Engineer: What is the target, and how does the starting design sit on it?

Analyst: The target is the biotin carboxyl carrier protein of acetyl-CoA carboxylase from Planctomycetota, and the binder is a 92-residue minibinder. Every structure here is computed rather than measured, as is every gain, loss or tie.

Target sequence: MDIEKIRELVDMMVEHDLLELSVRDGDIEVNLRRPGTTGNGAVPVVHASSNASAPPAQAEAGSPPPTDEPEVEFLEITSPMVGTFYAAPDPESPPYVQPGSRVHPDTVVCIVEAMKVFNEIKAELSGTIEKVLVENEQAVEYGQPLFLVRPA

Starting design: GFREIMNIILKLFQEKIKGLSLDEVMKEYEKYMEVAMLVFRLYAKGSNKQKKLKLYTEFKLSMNKAVKEKFKGDEEKQKRFSRFAFYWARHQ

Predicted structure:
């Protein structure tokens, strides 16, 4: 089994509108299946009717322990989509931002690439970049924090 | 399923690149990635598109890692490959 054979199988499925194709070549079995294939009629009778409420946990309203130092509340710039994180517009350029960079809502801070579509991500807030939370070329998910930002 | 097909493509690539130069590896990378994209498009209709996109992204990173591991200790070749992979992704 080689990659050209897999391409042929995929092309055959598209051309002939096949729902499932299975090919075995020695120890390798390739099974291609389109979404939306229904098997047997499923009986979707699941009745989960009980709310097993735990007793309310009493949060101690509290005198906090002594606090060593005031904490700065940071904001986060999050990814609006799944994809690959790129810190710079290309490998030859410096990053869009680094710790210490000031950002405004329209400041482009990175790219997230998915399926060859490159999306410039804007900060959508104001402040100073405190930390970059992801590495260049890292996979990121929807809502994943990318930058830690000290408010303006 | 989709995960299994991506794993098969990755294993075929890892075997194919044994003994190849970086230039030859980059040619094979394009072929394998193109097929992986076709498989993704076949599977991405309907529900769970976001889950399949995550799996495809993880697959792409695994492909890149396989190349970087093949040229472990050769920073020049790893840098050349990273640049190639970036521009391949940008210039479909």
């Amino acid at each position: 089994m080689d990659i050209e054979k897999i391409r042929e199988l995929v092309d055959m499925m598209v051309e002939h509108d096949l729902l499932e194709l299975s090919v075995r070549d020695g120890d390798i079995e390739v099974n291609l299946r389109r979404p939306g294939t229904t098997g047997n009629g499923a009986v979707p009778v699941v009745h989960a009717s009980s709310n097993a409420s735990a007793p309310p946990a009493q949060a101690e309203a509290g005198s906090p322990p002594p606090t060593d130092e005031p904490e700065v509340e940071f904001l986060e710039i999050t990814s609006p989509m799944v994809g690959t994180f790129y810190a710079a517009p290309d490998p030859e350029s410096p990053p869009y931002v680094q710790p210490g960079s000031r950002v405004h809502p329209d400041t482009v801070v990175c790219i997230v690439e998915a399926m060859k579509v490159f999306n410039e991500i804007k900060a959508e807030l104001s402040g100073t970049i405190e930390k970059v939370l992801v590495e260049n070329e890292q996979a990121v998910e929807y809502g994943q924090p990318l930058f830690l930002v000290r408010p303006a | 399923g989709f995960r299994e097909i991506m794993n098969i493509i990755l294993k075929l690539f890892q075997e194919k690149i044994k003994g190849l130069s970086l230039d030859e590896v980059m040619k094979e990378y394009e072929k394998y990635m193109e097929v992986a994209m076709l498989v993704f498009r076949l599977y991405a209709k309907g529900s769970n598109k976001q889950k399949k996109l995550k799996l495809y992204t993880e697959f792409k990173l695994s492909m890149n890692k396989a190349v970087k591991e093949k040229f472990k200790g050769d920073e020049e070749k790893q840098k050349r490959f990273s640049r190639f992979a970036f521009y391949w992704a940008r210039h479909q």

The binder's first helix and part of its second lie against the target's N-terminal region, including I3, I6 and R7. Binder M37, F40, L53 and Y56 gather around target M115. The third helix runs across target V82, G83, T84 and A139, while the fourth meets target Y86, P91, K116 and F118. Binder K54, K60, K68 and R83 form salt bridges with target glutamates.

Engineer: What happens with F to Y at position 40, in the second helix?

Analyst: Predicted affinity stays about level. Either ring rests against target M115, so the added hydroxyl seems to be tolerated without contributing anything. The starting design remains the incumbent, the best so far.

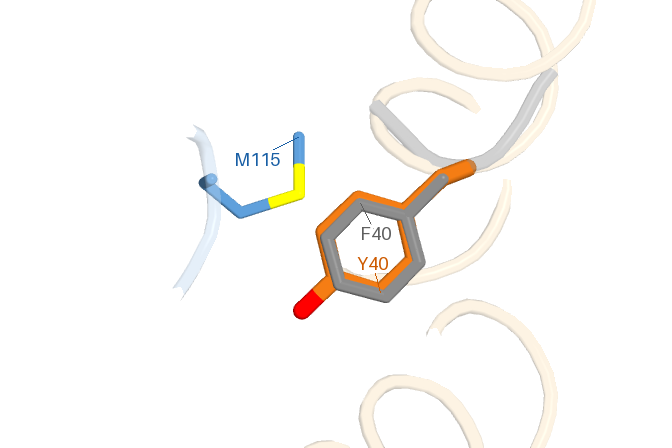
F to Y at binder position 40 beside target M115, with the old side chain in gray, the new one in orange and target residues in blue. Dashes in these pictures mark polar contacts in a single prediction; some don't hold up in repeat predictions, and the text doesn't count them.

Engineer: And R to D at position 83 together with Y to D at position 87, in the fourth helix?

Analyst: That mutant is expected to be a weaker binder and is set aside. Binder R83 and Y87 both lean on target P91, and R83 pairs with target E92. The mutant has no reliable pose. Acids near target D90 and E92 could be repelled, but this pair cannot show which substitution is responsible.

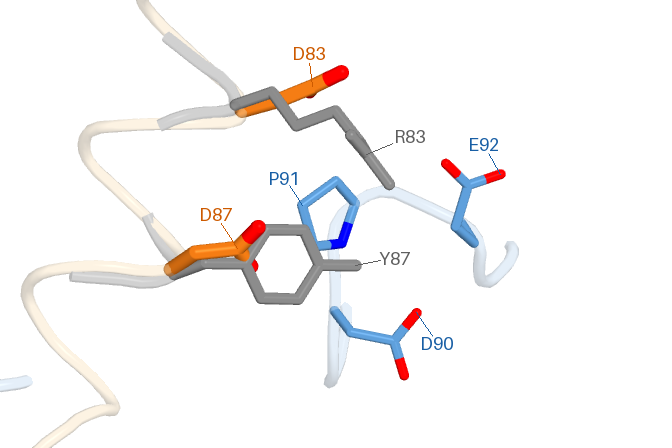
R to D at position 83 and Y to D at position 87, with target D90, P91 and E92.

Engineer: What about Y to E at position 43, in the second helix?

Analyst: The modelled interface is about as good as before. The tyrosine hydrogen-bonds to the backbone of target N31 and R33 and touches L32. Glutamate keeps the bond to R33 and lies against that residue, which may make up for the lost ring. The incumbent stays.

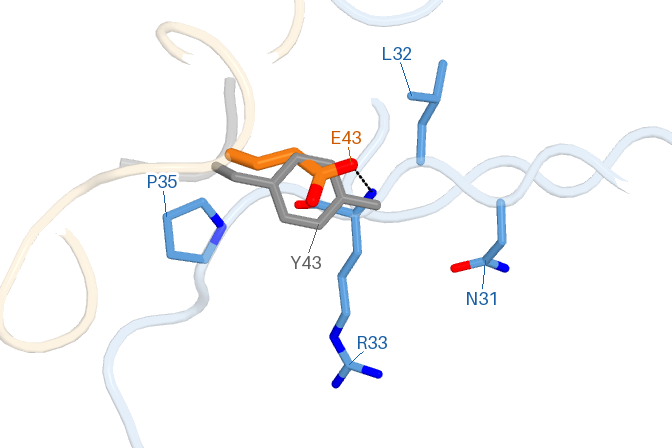
Y to E at position 43, with target N31, L32, R33 and P35.

Engineer: How does E to R at position 34, in the same helix, fare?

Analyst: Predicted affinity falls, so it is not kept. Binder E34 only grazes target R7, and with arginine no dependable pose emerges. Bringing a positive charge close to another is a plausible cause.

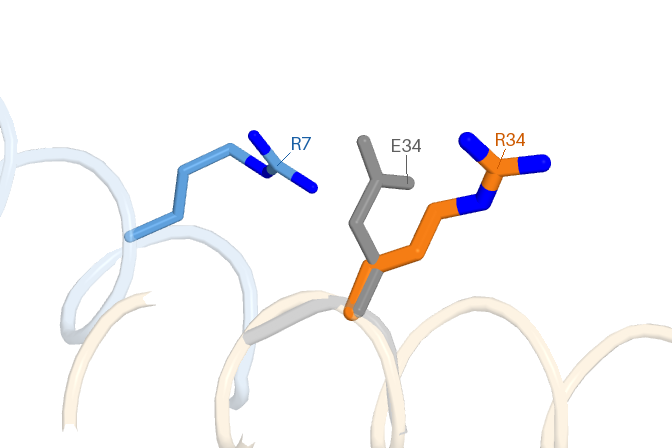
E to R at position 34 near target R7, with the mutant laid onto the earlier design's pose.

Engineer: What does Y to N at position 87 do?

Analyst: It leaves predicted binding essentially unchanged, and the incumbent stands. The tyrosine's contact with target P91 goes, and asparagine finds no lasting partner. Stacking an aromatic ring on proline is often useful, but here it appears dispensable.

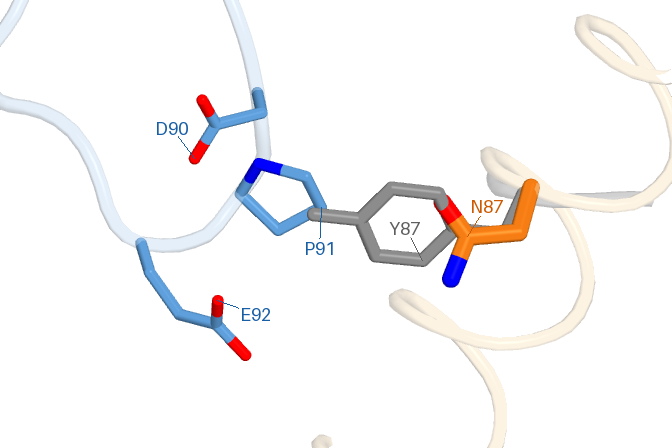
Y to N at position 87, with target D90, P91 and E92.

Engineer: Suppose we combine K to L at position 54, in the third helix, with S to R at position 82, in the fourth?

Analyst: Predicted affinity rises sharply, and this mutant becomes the incumbent. Binder K54 has a salt bridge with target E141. Leucine gives that up but still touches E141 and adds a nonpolar contact with target V82. Binder S82 hardly reaches target E137, whereas the longer arginine lies against it and forms a salt bridge. Both changes make chemical sense, but they arrive together, so neither can take the credit alone.

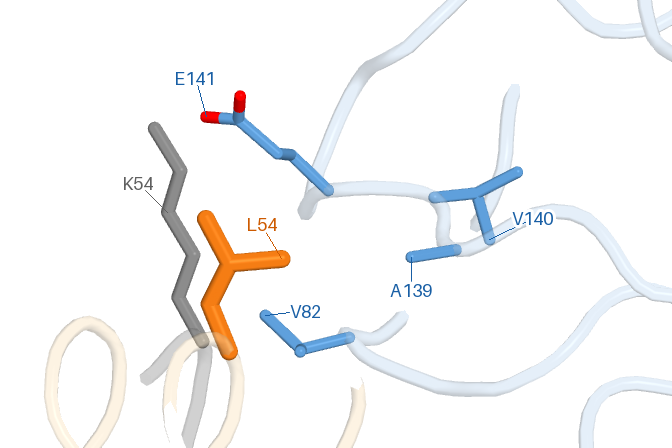
K to L at position 54, with target V82, A139, V140 and E141.

Engineer: What comes of I to D at position 9, in the first helix?

Analyst: The modelled interface improves, and the substitution is carried forward. Isoleucine sits against target I3, while aspartate has no stable contact. Binder I8, L12 and K31 also lose contacts with target I28, D2 and I3, respectively, and binder R41 gains one with target M115. These changes do not readily explain the gain, though they suggest that the N-terminal contacts are not essential.

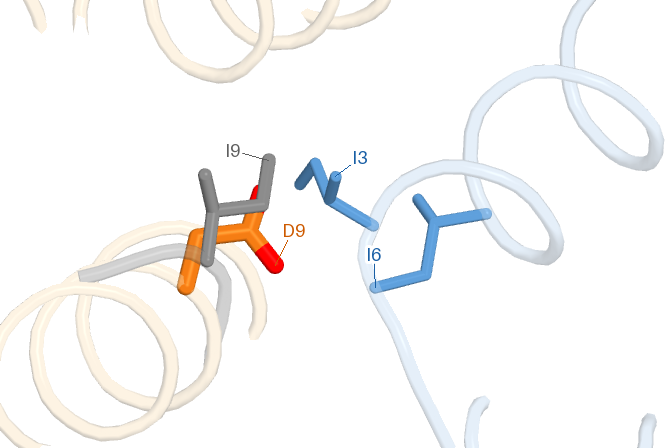
I to D at position 9, with target I3 and I6.

Engineer: And R to K at position 82?

Analyst: Predicted affinity holds steady, so arginine stays. Lysine makes the same salt bridge with target E137, suggesting that either long, basic side chain serves. Binder R41 loses its contact with target M115 at no evident cost.

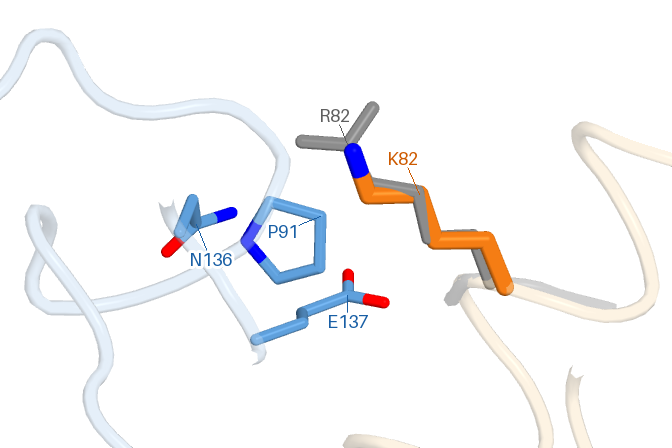
R to K at position 82, with target P91, N136 and E137.

Engineer: How about T to K at position 57, in the third helix?

Analyst: This is predicted to diminish binding severely, and it is dropped. The threonine nestles against target G83, T84 and A139, and the lysine mutant has no trustworthy pose. Those small target residues let the helix come close, so a long, charged side chain probably has no room.

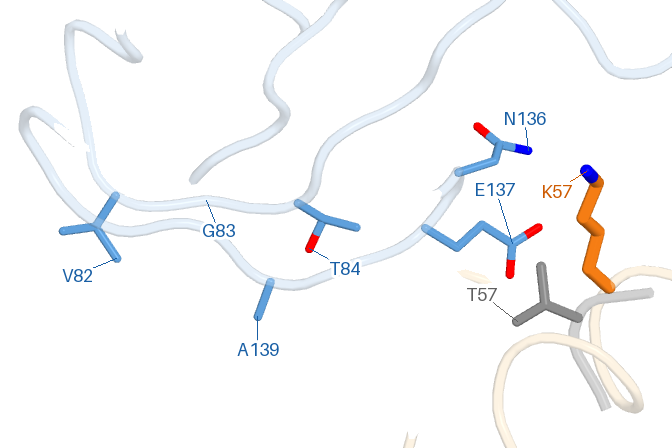
T to K at position 57, with target V82, G83, T84 and A139.

Engineer: What follows from L to E at position 53, a turn earlier?

Analyst: The modelled interface deteriorates greatly, so leucine stays. It spans target V82, A114 and M115, whereas glutamate reaches only V82. The binder shifts, losing the salt bridge from its R82 to target E137, the contact of its Y87 with target P91, and the backbone hydrogen bond from its W88 to target K116. A charge on this nonpolar patch seems to unsettle even the neighboring helix.

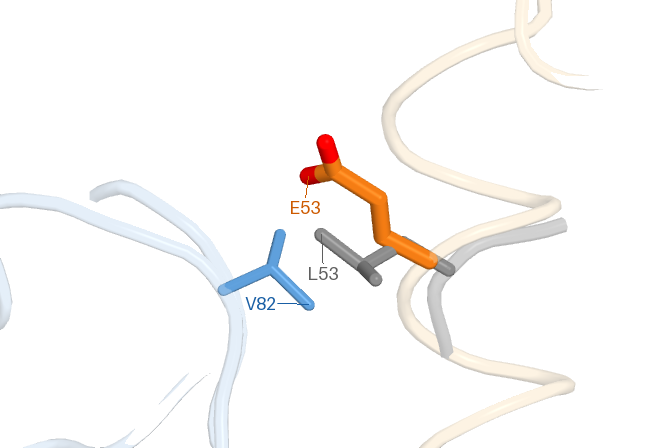
L to E at position 53 with target V82, the old binder laid onto the new pose.

Engineer: What about L to Y at position 61, also in the third helix?

Analyst: Predicted affinity decreases, and the incumbent is retained. Leucine covers target E137, Q138 and A139, but tyrosine misses A139. Binder K60 gains packing against target T84, while binder L53 loses target A114 and binder R41 loses target M115. The larger ring may fit poorly and disturb how the helix sits.

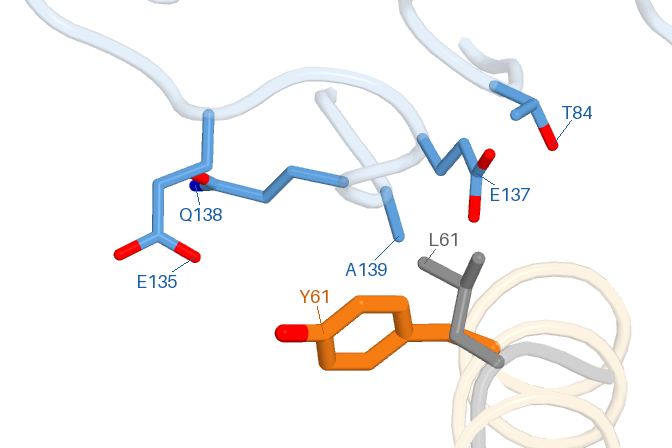
L to Y at position 61, with target T84, E137, Q138 and A139.

Engineer: And M to R at position 37, in the second helix, with T to L at position 57?

Analyst: Expect a much weaker binder from that mutant, which is discarded. Binder M37 lies against target M115 and K116, and T57 occupies the close approach to target G83, T84 and A139. No convincing pose remains. Arginine could be repelled by K116, and leucine could crowd the site as lysine may, but their effects cannot be separated.

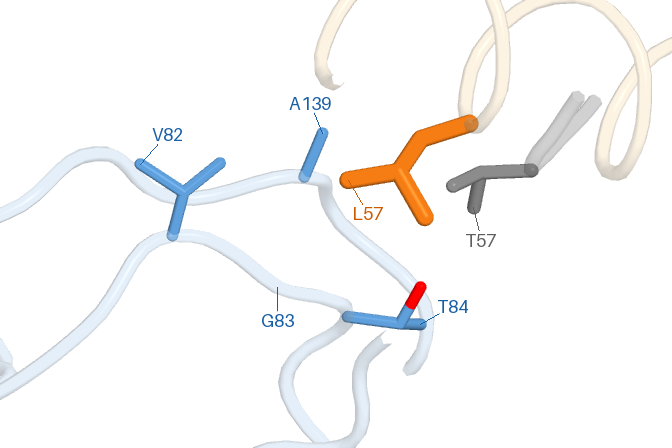
T to L at position 57, with target V82, G83, T84 and A139.

Engineer: What does A to L at position 89, in the fourth helix, do?

Analyst: It is predicted to boost binding, giving a new incumbent. Alanine touches only target F118, while leucine also reaches target E113. The pose adjusts, with binder V35 leaving target I6 and binder R90 losing a hydrogen bond to the backbone of target P89. Fuller packing beside the F118 ring probably outweighs those losses.

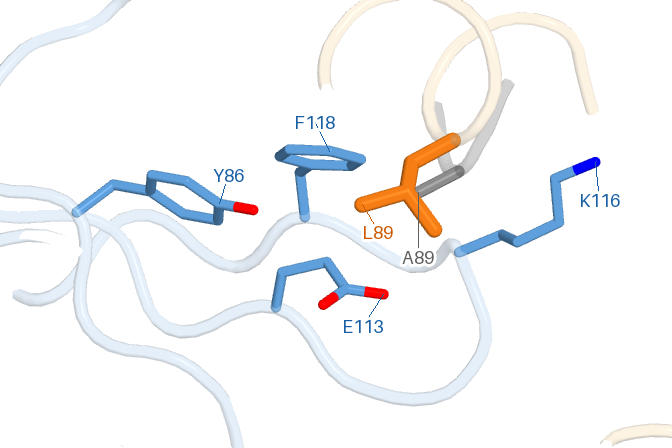
A to L at position 89, with target Y86, E113, K116 and F118.

Engineer: How does E to D at position 34 fare alongside Y to D at position 87?

Analyst: Predicted affinity barely moves, and neither is adopted. Binder E34 has no persistent contact, and D34 just brushes target R7. Binder Y87, which in the incumbent touches target P91 and hydrogen-bonds to E92, gives way to an aspartate with no steady partner. Binder R83 gains a salt bridge with target D90, and binder F86 loses target Y86. Tolerance of D87 here points toward position 83 in the earlier double-aspartate mutant, although the surrounding sequence differs.

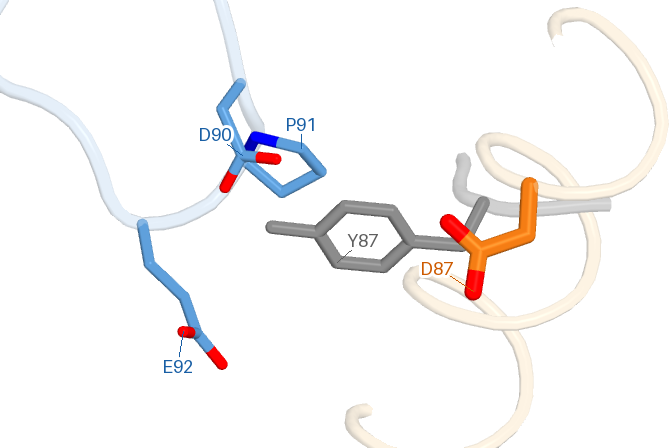
Y to D at position 87, with target D90, P91 and E92.

Engineer: What about L to M at position 61?

Analyst: Predicted affinity falls steeply, so leucine remains. Methionine keeps target Q138 but loses E137 and A139. New contacts from binder L89 to target K116, and from binder R90 to the backbone of target P89, do not compensate. Both methionine and tyrosine miss A139, which suggests that leucine's branched shape matters beyond its hydrophobicity.

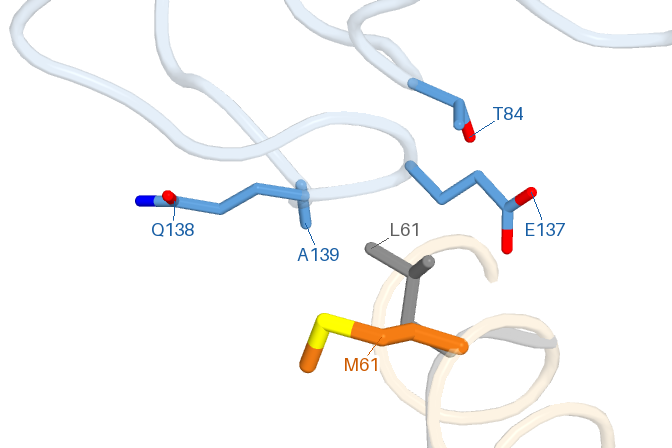
L to M at position 61, with target T84, E137, Q138 and A139.

Engineer: And Y to Q at position 87?

Analyst: The mutant is expected to bind about as well as the incumbent, which stays. The pose shifts, and glutamine keeps neither the contact with target P91 nor the hydrogen bond to E92. As with asparagine, the ring seems little missed.

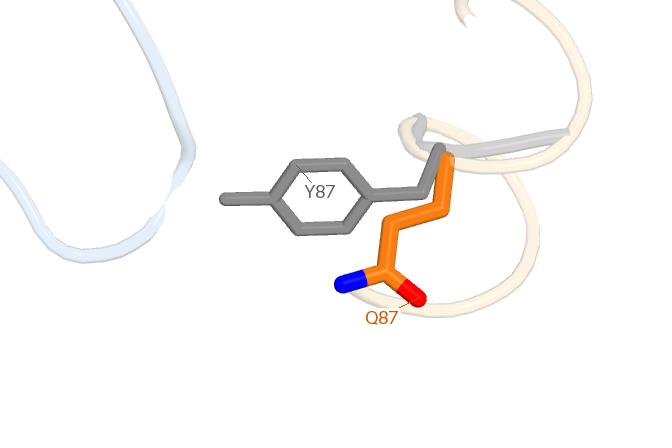
Y to Q at position 87, with the old binder laid onto the new pose and no target residue close enough to draw.

Engineer: What happens with K to Q at position 31, in the second helix?

Analyst: The modelled interface neither improves nor deteriorates appreciably, so lysine is kept. It has no regular contact with the target, and glutamine only skims target I3. The position is probably too peripheral for this change to matter.

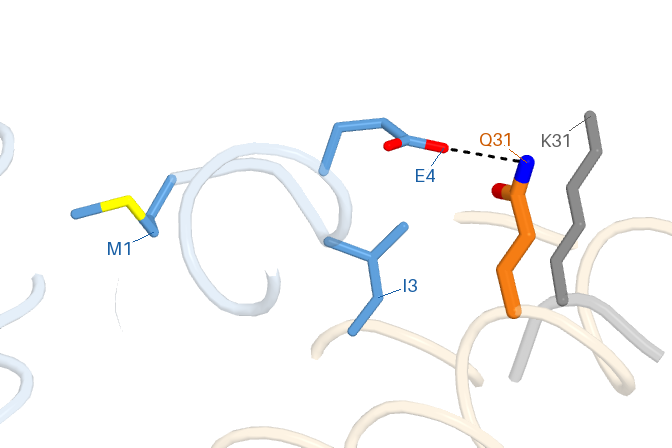
K to Q at position 31, with target M1, I3 and E4.

Engineer: And R to H at position 82?

Analyst: Predicted affinity is much the same, and the incumbent holds. In a shifted pose, histidine still lies against target E137, replaces the salt bridge with a hydrogen bond and also touches target P91. A polar partner for E137 may be enough, even without a full charge.

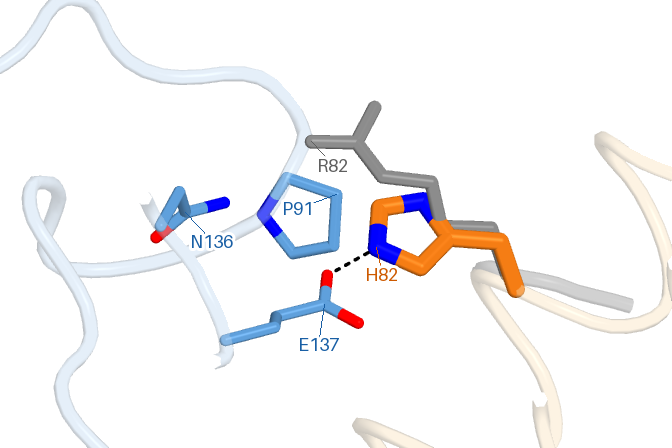
R to H at position 82, with target P91, N136 and E137.

Engineer: Which design comes out best overall?

Analyst: The one carrying I to D at position 9, K to L at position 54, S to R at position 82 and A to L at position 89. It is expected to be a far stronger binder than the start, and its interface is modelled with confidence.

Final design: GFREIMNIDLKLFQEKIKGLSLDEVMKEYEKYMEVAMLVFRLYAKGSNKQKKLLLYTEFKLSMNKAVKEKFKGDEEKQKRFRRFAFYWLRHQ

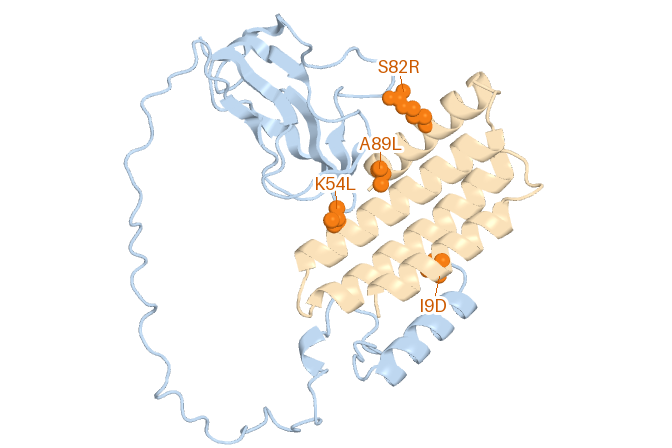
The whole final complex, with the target in pale blue, the binder in pale orange and the side chains that differ from the start as orange spheres.

Engineer: So what does this target want from a binder?

Analyst: The predictions favor a closely fitted third helix: leucine at binder position 53 against target V82, A114 and M115, a small threonine at 57 over target G83, T84 and A139, and leucine at 61 reaching target A139. They also favor leucine over alanine at 89, beside target F118. Leucine at 54 and arginine at 82 are favored as a pair, with lysine or histidine also able to partner target E137.

The final model also keeps binder M37, F40 and Y56 around target M115, binder F86 against target P91 and F118, and binder K60 and R83 paired with target E113 and E92, though their individual worth is not established. Binder positions 31, 40, 43 and 87 tolerate the substitutions tried, and the first helix apparently need not grip the target.

The predictions argue against an acid at 53, a long side chain at 57, tyrosine or methionine at 61, arginine at 34 near target R7, and acids at both 83 and 87 facing target D90 and E92.